# Exploring the interface between a minibinder and LppU

The target was the lipoprotein LppU from Mycobacteroides, or possibly one domain of it: MAALTLCAVASFGYRVYAKVRYEFRSELAAKTVNTNFSQINGRFPAETLTVNPDYPAGTCVHLHMTATHMQLSKAKCGAPDNNYFVIQQVRNHTDCVGDTEQRYWDTNTADGGEWTACLDYYWARGNCLSIGKYEATRVRCDDRSHLNREKPLNVILNTTTNAGCPTGGFPHAVRKFTICTETQK

The starting design was a 69-residue minibinder: MPDSVTFLESRRVSANGRDRYRDKFMQVRAGGGTLNLAGEASLDDPDDSDAVYRLMRAVADAYRAARRR

Predicted starting complex, target first:
């Protein structure tokens, strides 16, 4: 019992705990309801590299993890296989803007160096994202065979929190926007 | 299969804001073998996240070296 407890505590001790964050609203403009998710797509950080010309900022993608490899491929925006889109391309993954949803990095560049796609969820009205540990999946909002289905409601600009969302959402504290969502049951 | 290293890092934030993690996965293909590594760090502690990544990268490098002749 003591040895098992020590192993669990030691493993847990290298993780920063989830914290409930209480933030005061700081933006009056954050109350404006906006259902045009394409405005978020225009808030890209400046690209520092174009190592992989197939994936410039704005490219919609399919991020897929298999038993044998992880794969990034191009997808039509809003298509069933589209889960993310490229917001930035950098060499070191630590150079992605801090509120990036996903960072995909590999060594298969034409110059033999590393490249990183910095990715956000591609939110589209009419369906949900089932948010998993490593990837999201585009599903019908009533598809109960998938867990953690999030239906996008609107976007709030100029905010760092989800306090303005009726039922919660995904804040982006560096780029200052929040996607309000409703978790499906 | 050619040698490669592929890395994925996910921001895991629940809609209610209670879960705040960076989940890491690294796949190393070298010398016909595959090594998969997983790690987890707090979203709110970038130094811890970097330390976890550096450890995963060091293991990946050691594996690649061990698979070379």
């Amino acid at each position: 019992m003591a040895a098992l407890t020590l192993c669990a505590v030691a493993s847990f001790g290298y993780r920063v705990y989830a914290k409930v964050r209480y933030e005061f609203r700081s933006e009056l403009a954050a109350k404006t309801v906006n259902t045009n998710f394409s405005q978020i797509n225009g808030r890209f950080p400046a690209e520092t590299l174009t190592v992989n010309p197939d994936y410039p900022a704005g490219t919609c993608v399919h991020l897929h993890m298999t038993a044998t490899h992880m794969q990034l491929s191009k997808a039509k925006c809003g298509a069933p296989d589209n889960n993310y889109f490229v917001i930035q391309q950098v060499r070191n993954h630590t150079d992605c803007v801090g509120d990036t949803e996903q960072r995909y990095w590999d060594t298969n560049t034409a110059d033999g160096g590393e490249w990183t796609a910095c990715l956000d969820y591609y939110w589209a009205r009419g369906n949900c994202l089932s948010i998993g540990k490593y990837e999201a999946t585009r599903v019908r909002c009533d598809d109960r065979s998938h867990l953690n289905r999030e239906k996008p409601l609107n976007v709030i600009l100029n905010t760092t929190t989800n306090a303005g969302c009726p039922t919660g959402g995904f804040p982006h504290a560096v780029r200052k926007f929040t996607i309000c969502t409703e978790t499906q049951k | 299969m050619p040698d490669s290293v592929t890395f994925l890092e996910s921001r895991r934030v629940s809609a209610n804001g209670r879960d705040r993690y960076r989940d890491k996965f690294m796949q190393v293909r070298a010398g016909g073998g595959t090594l998969n590594l997983a790690g987890e760090a707090s979203l709110d502690d970038p130094d811890d996240s970097d330390a976890v990544y550096r450890l995963m990268r060091a293991v990946a490098d050691a594996y690649r070296a061990a698979r070379r002749r």

The site centered on an exposed target strand, E101 to D106, which paired with the binder's first strand through backbone hydrogen bonds. Beside it lay a largely hydrophobic patch formed by the target's L63, M65, M70 and Y134. The target's H93 and W105 flanked one end of the pairing, while N162, G169 and F170 met a binder loop beyond the other.

None of these binders was made or tested, so every structure and binding effect here is a prediction. Each variant was built on and compared with the reference, the best design up to that point.

## F7L and R57G

With F to L at position 7 and R to G at position 57, the binder was predicted to fall far short of the reference. F7, on the first strand, had rested against the target's H93 and W105. R57, on the helix, had also leaned on W105 and formed a salt bridge with the target's E114.

The variant had no reliable docked pose. Leucine lacks an aromatic face, and glycine removes the charge while tending to weaken helices, so either could have been responsible.

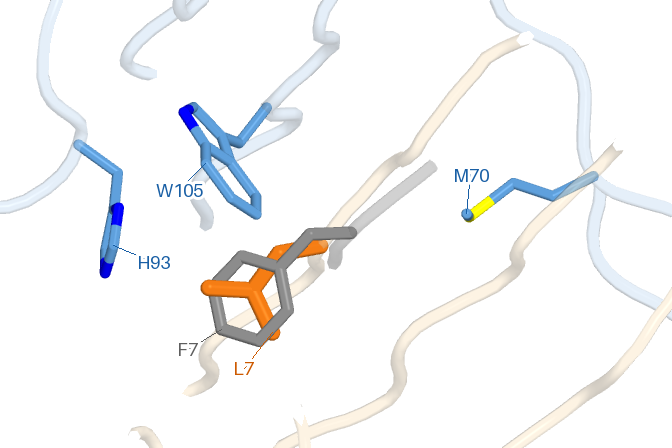
F7L near the target's M70, H93 and W105, with the old side chain in gray, the new one in orange and target residues in blue. The close-ups each come from a single predicted structure, whose polar contacts are dashed; the text counts only contacts that most of the models share.

## S4N

According to the structural model, S to N at position 4 sharply decreased binding. S4, early in the first strand, had only grazed the target's T107 and N108, yet the variant could not be placed with confidence. Those faint contacts do not explain such a loss, though asparagine is generally less comfortable in strands.

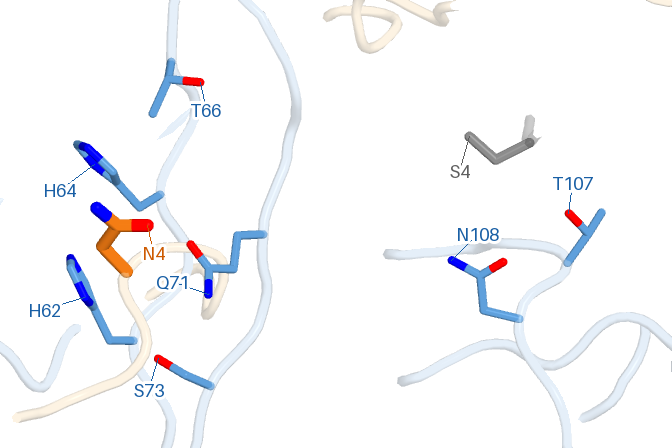
S4N laid onto the earlier design's pose, near the target's T107 and N108.

## L8I and R29Y

Introducing L to I at position 8 and R to Y at position 29 brought a steep decline in predicted binding. L8 had reached from the first strand to the target's L63, M70, Q102 and Y134. R29, on the second strand, had hydrogen-bonded to the backbone of the target's T68.

No convincing complex emerged. Isoleucine branches closer to the backbone and may fit the patch poorly, while tyrosine may not reproduce arginine's hydrogen bond. The two effects could not be separated.

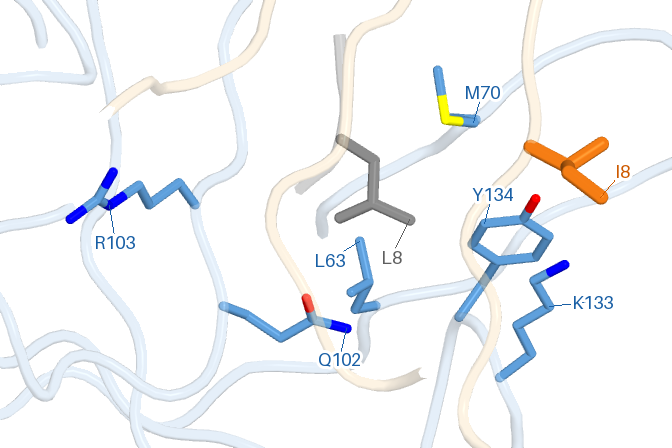
L8I laid onto the earlier design's pose, near the target's L63, M70, Q102 and Y134.

## L8R

With L to R at position 8, the modelled binder badly underperformed the reference and lost its well-defined pose. This substitution came alone, so it showed that position 8 was sensitive in its own right. A long, charged side chain probably could not replace leucine's close, greasy fit against the target's L63 and M70.

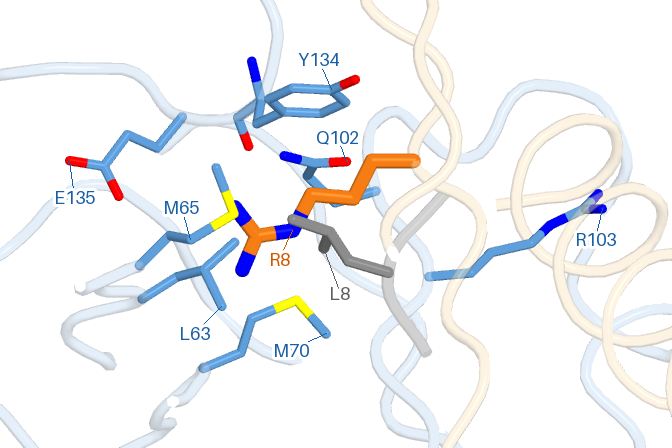
L8R laid onto the earlier design's pose, near the target's L63, M65, M70 and Y134.

## F7Y

In the model, F to Y at position 7 left binding essentially unaffected, and the reference stayed as it was. Like phenylalanine, tyrosine lay against the target's H93 and W105 and kept the backbone hydrogen bonding to W105. The ring appeared to do the work, while the added hydroxyl found no new partner.

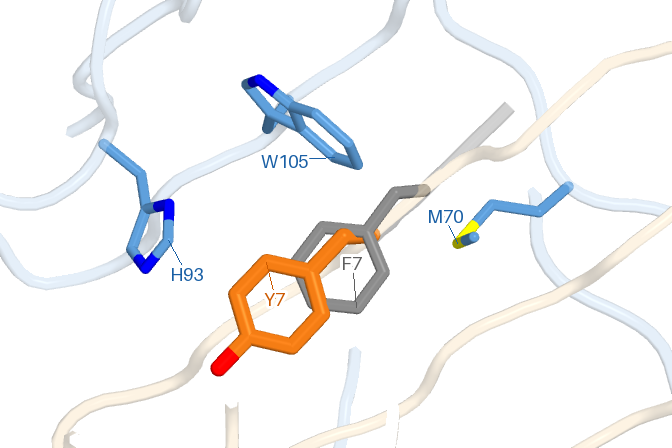
F7Y beside the target's M70, H93 and W105.

## L8G and R11S

Substituting L to G at position 8 and R to S at position 11 gave a large drop in expected binding, with no dependable pose. R11, further along the first strand, had contacted the target's D99, formed a salt bridge and backbone pairing with E101, and hydrogen-bonded to the backbone of P171.

Serine has neither the reach nor the charge for that acidic spot, and glycine leaves nothing to fill the hydrophobic patch. Both losses plausibly contributed.

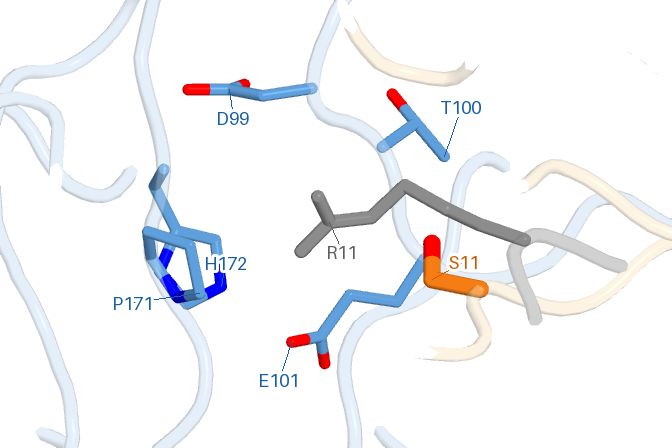
R11S near the target's D99, E101 and P171.

## Y21D

With Y to D at position 21, the binder was computed to perform far worse than the reference, and its placement became uncertain. Y21, on the second strand, had no stable contact with the target, so the interface offers no explanation. One possibility is that the ring supported the binder's own fold.

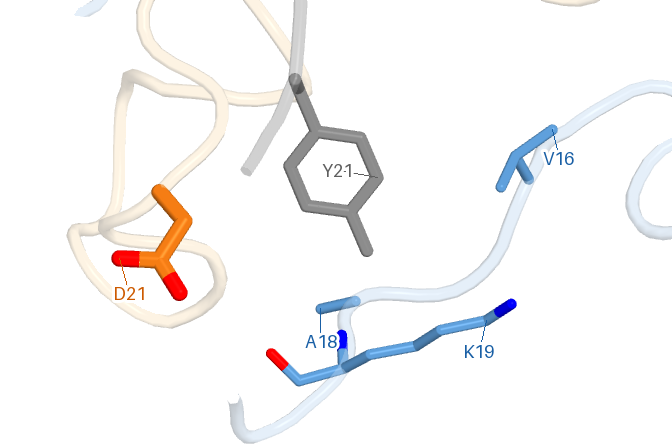
Y21D laid onto the earlier design's pose, with the target's V16, A18 and K19.

## V5T and F7M

According to the model, V to T at position 5 together with F to M at position 7 greatly weakened binding. V5 had touched the target's W105 and made backbone hydrogen bonds with T107, next to F7's contacts with H93 and W105.

The variant did not settle into a clear pose. Threonine adds polarity and methionine trades a rigid ring for a flexible chain, so either might have loosened this end of the strand.

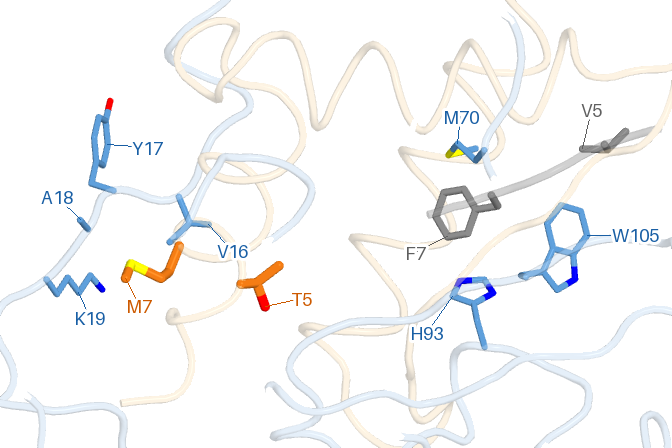
F7M and V5T laid onto the earlier design's pose, with target residues including M70, H93 and W105.

## S10E

Introducing S to E at position 10 produced a major decline in predicted binding and left the docking unresolved. S10, in the paired strand, had hydrogen-bonded to the target's Q102 and to the backbone of K133. A small hydroxyl suits such close quarters, whereas glutamate is longer, charged and normally unable to donate a hydrogen bond.

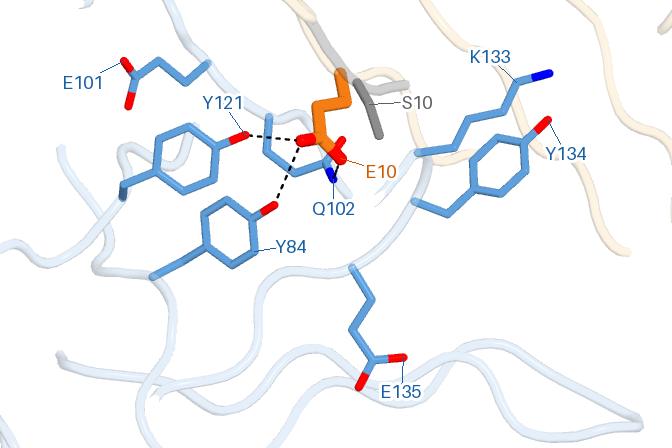
S10E near the target's E101, Q102, K133 and E135.

## L8I and Y21N

With L to I at position 8 and Y to N at position 21, the binder trailed the reference by a wide margin in the prediction. Again there was no trustworthy pose. Isoleucine may have disturbed the fit against the target's L63 and M70, but replacing Y21 had already proved costly alone. Isoleucine's own effect therefore remained unknown.

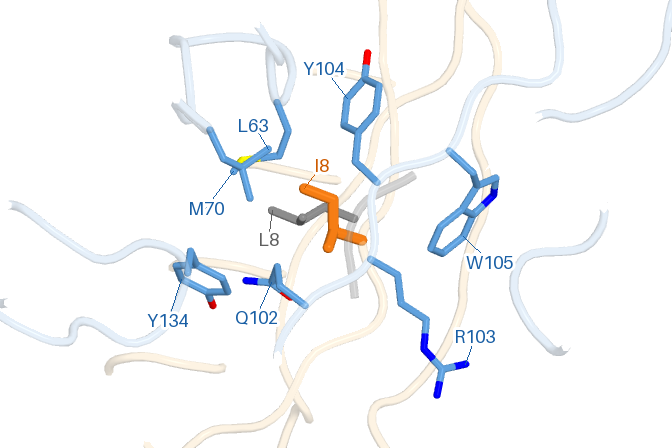
L8I near the target's L63, M70, Q102 and Y134.

## E9R and R22W

The model indicated that E to R at position 9 plus R to W at position 22 strongly reduced binding. E9 had paired with the target's R103 through both its backbone and a salt bridge. R22, on the second strand, had hydrogen-bonded to the backbone of the target's G98 while sitting close to the like charge of R103.

No credible pose was found. Arginine at position 9 would turn attraction into repulsion, perhaps outweighing any relief from removing R22's charge, though the bulky tryptophan could also have interfered.

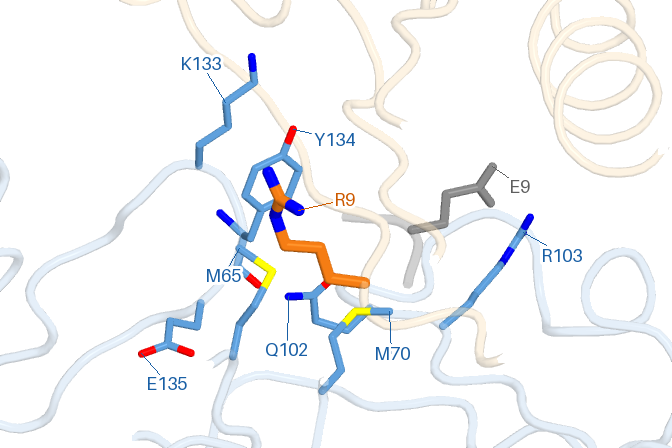
E9R laid onto the earlier design's pose, near the target's Q102, R103 and Y134.

## Q27E

Introducing Q to E at position 27 gave an improvement in predicted binding, and this variant became the reference. Q27, on the second strand, had simply rested against the target's H69, whereas glutamate hydrogen-bonded to it. A carboxylate is a strong acceptor and a natural partner for histidine.

Elsewhere, the binder's E40 gained a salt bridge with the target's K133, and the binder's Y53 added contact with W105. Less favorably, the binder's R12 came near the positive charge of K133. The benefit may have reflected this wider adjustment as well as the new bond.

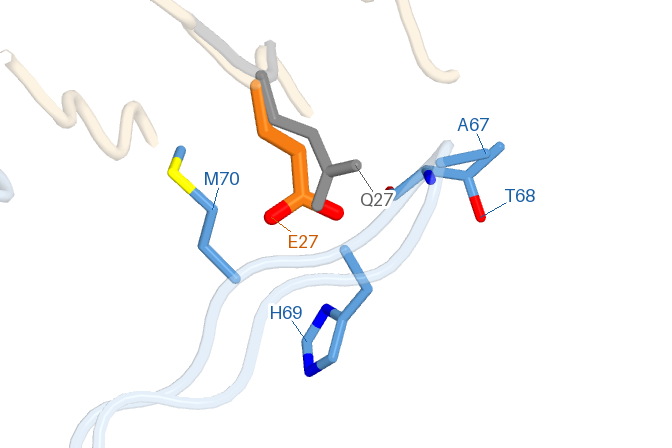
Q27E beside the target's T68, H69 and M70.

## G17F and Y53L

With G to F at position 17 and Y to L at position 53, the binder was expected to perform much worse than the new reference. G17, in a loop, had only brushed the target's N162, while Y53 had extended from the helix to H93 and W105.

The variant's position on the target was poorly defined. The loop may have needed glycine's flexibility, or leucine may have been too short to replace the ring.

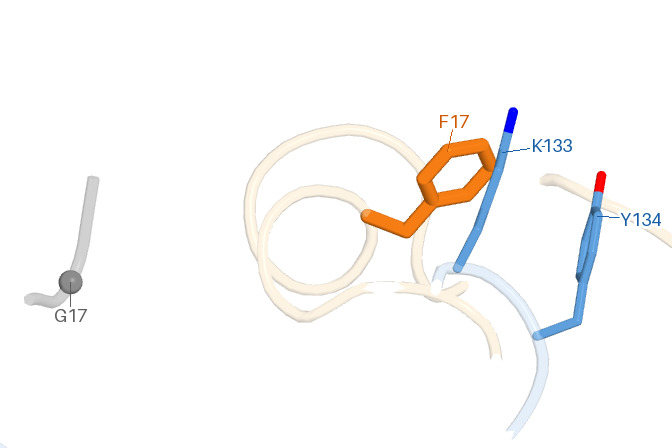
G17F laid onto the earlier design's pose, with the target's K133 and Y134.

## D23M and F25W

According to the structural model, D to M at position 23 and F to W at position 25 cut binding severely, leaving no firm pose. Both sat on the second strand, where D23 had contacted the target's K133 and Y134, and F25 had covered M65, M70 and Y134. Methionine removes a negative charge near a lysine, and tryptophan may overfill the patch. Neither was tried alone.

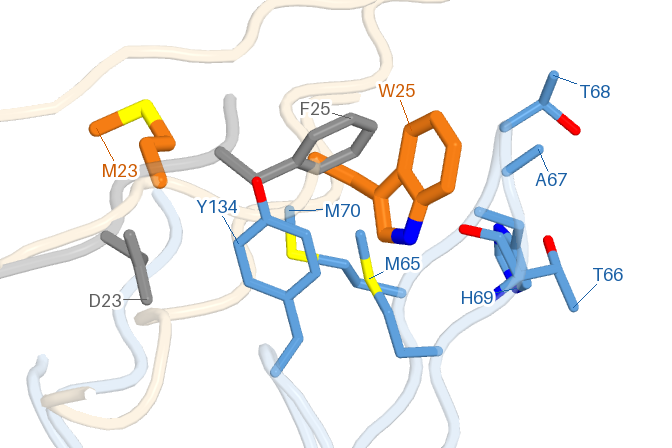
F25W and D23M laid onto the earlier design's pose, near the target's M65, M70 and Y134.

## A15P and E40R

Substituting A to P at position 15 and E to R at position 40 improved predicted binding, and both were carried forward. In the loop, proline kept alanine's backbone hydrogen bonds to the target's N162 and G169 and its contact with F170. It also nestled against E150 and G169, and its ring may have stiffened the loop.

On the third strand, R40 gave up the salt bridge to the target's K133 and found no lasting partner. Meanwhile, the binder's L8 gained contact with M65, E9 with W105, and R12 hydrogen-bonded to the backbone of G132. The binder's V5 lost contact with W105, F7 with H93, and L8 with Y134. Proline is the more obvious explanation, but no variant isolated it.

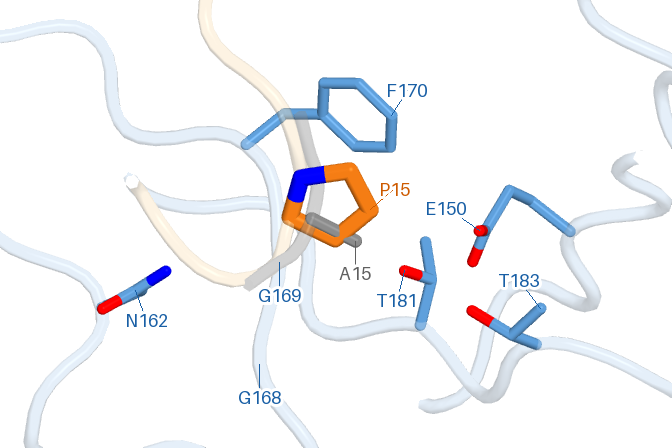
A15P among the target's E150, N162, G169 and F170.

## The resulting design

The best design combined A15P, Q27E and E40R. It had a confidently modelled interface and was predicted to bind far better than the start.

Its sequence was: MPDSVTFLESRRVSPNGRDRYRDKFMEVRAGGGTLNLAGRASLDDPDDSDAVYRLMRAVADAYRAARRR

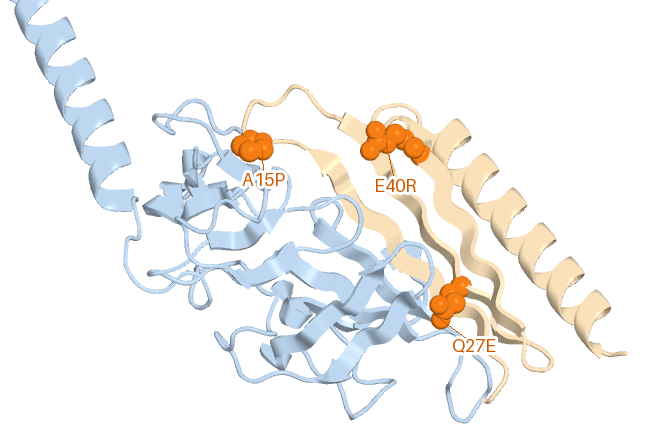
The final complex, with the target in pale blue, the binder in pale orange and side chains that differ from the start as orange spheres.

## What LppU wants from a binder

The predictions favor a binder strand paired with the target's E101 to W105. Along it, they favor an aromatic ring at position 7 against W105, leucine at 8 in the L63, M65 and M70 patch, and a small hydrogen-bonding residue at 10 beside Q102. Glutamate at 9 and arginine at 11 complement the target's R103 and its acidic D99 and E101, though each was replaced only alongside another substitution.

Around that strand, the preferred models had glutamate at 27 by the target's H69 and M70, proline at 15 against F170, phenylalanine at 25 on M65 and Y134, and tyrosine at 53 on H93 and W105.

The clearest things to avoid, by these predictions, are arginine at position 8 and glutamate at 10. Asparagine at 4 and aspartate at 21 were just as unwelcome, a reminder that positions with little or no target contact are not necessarily free to change.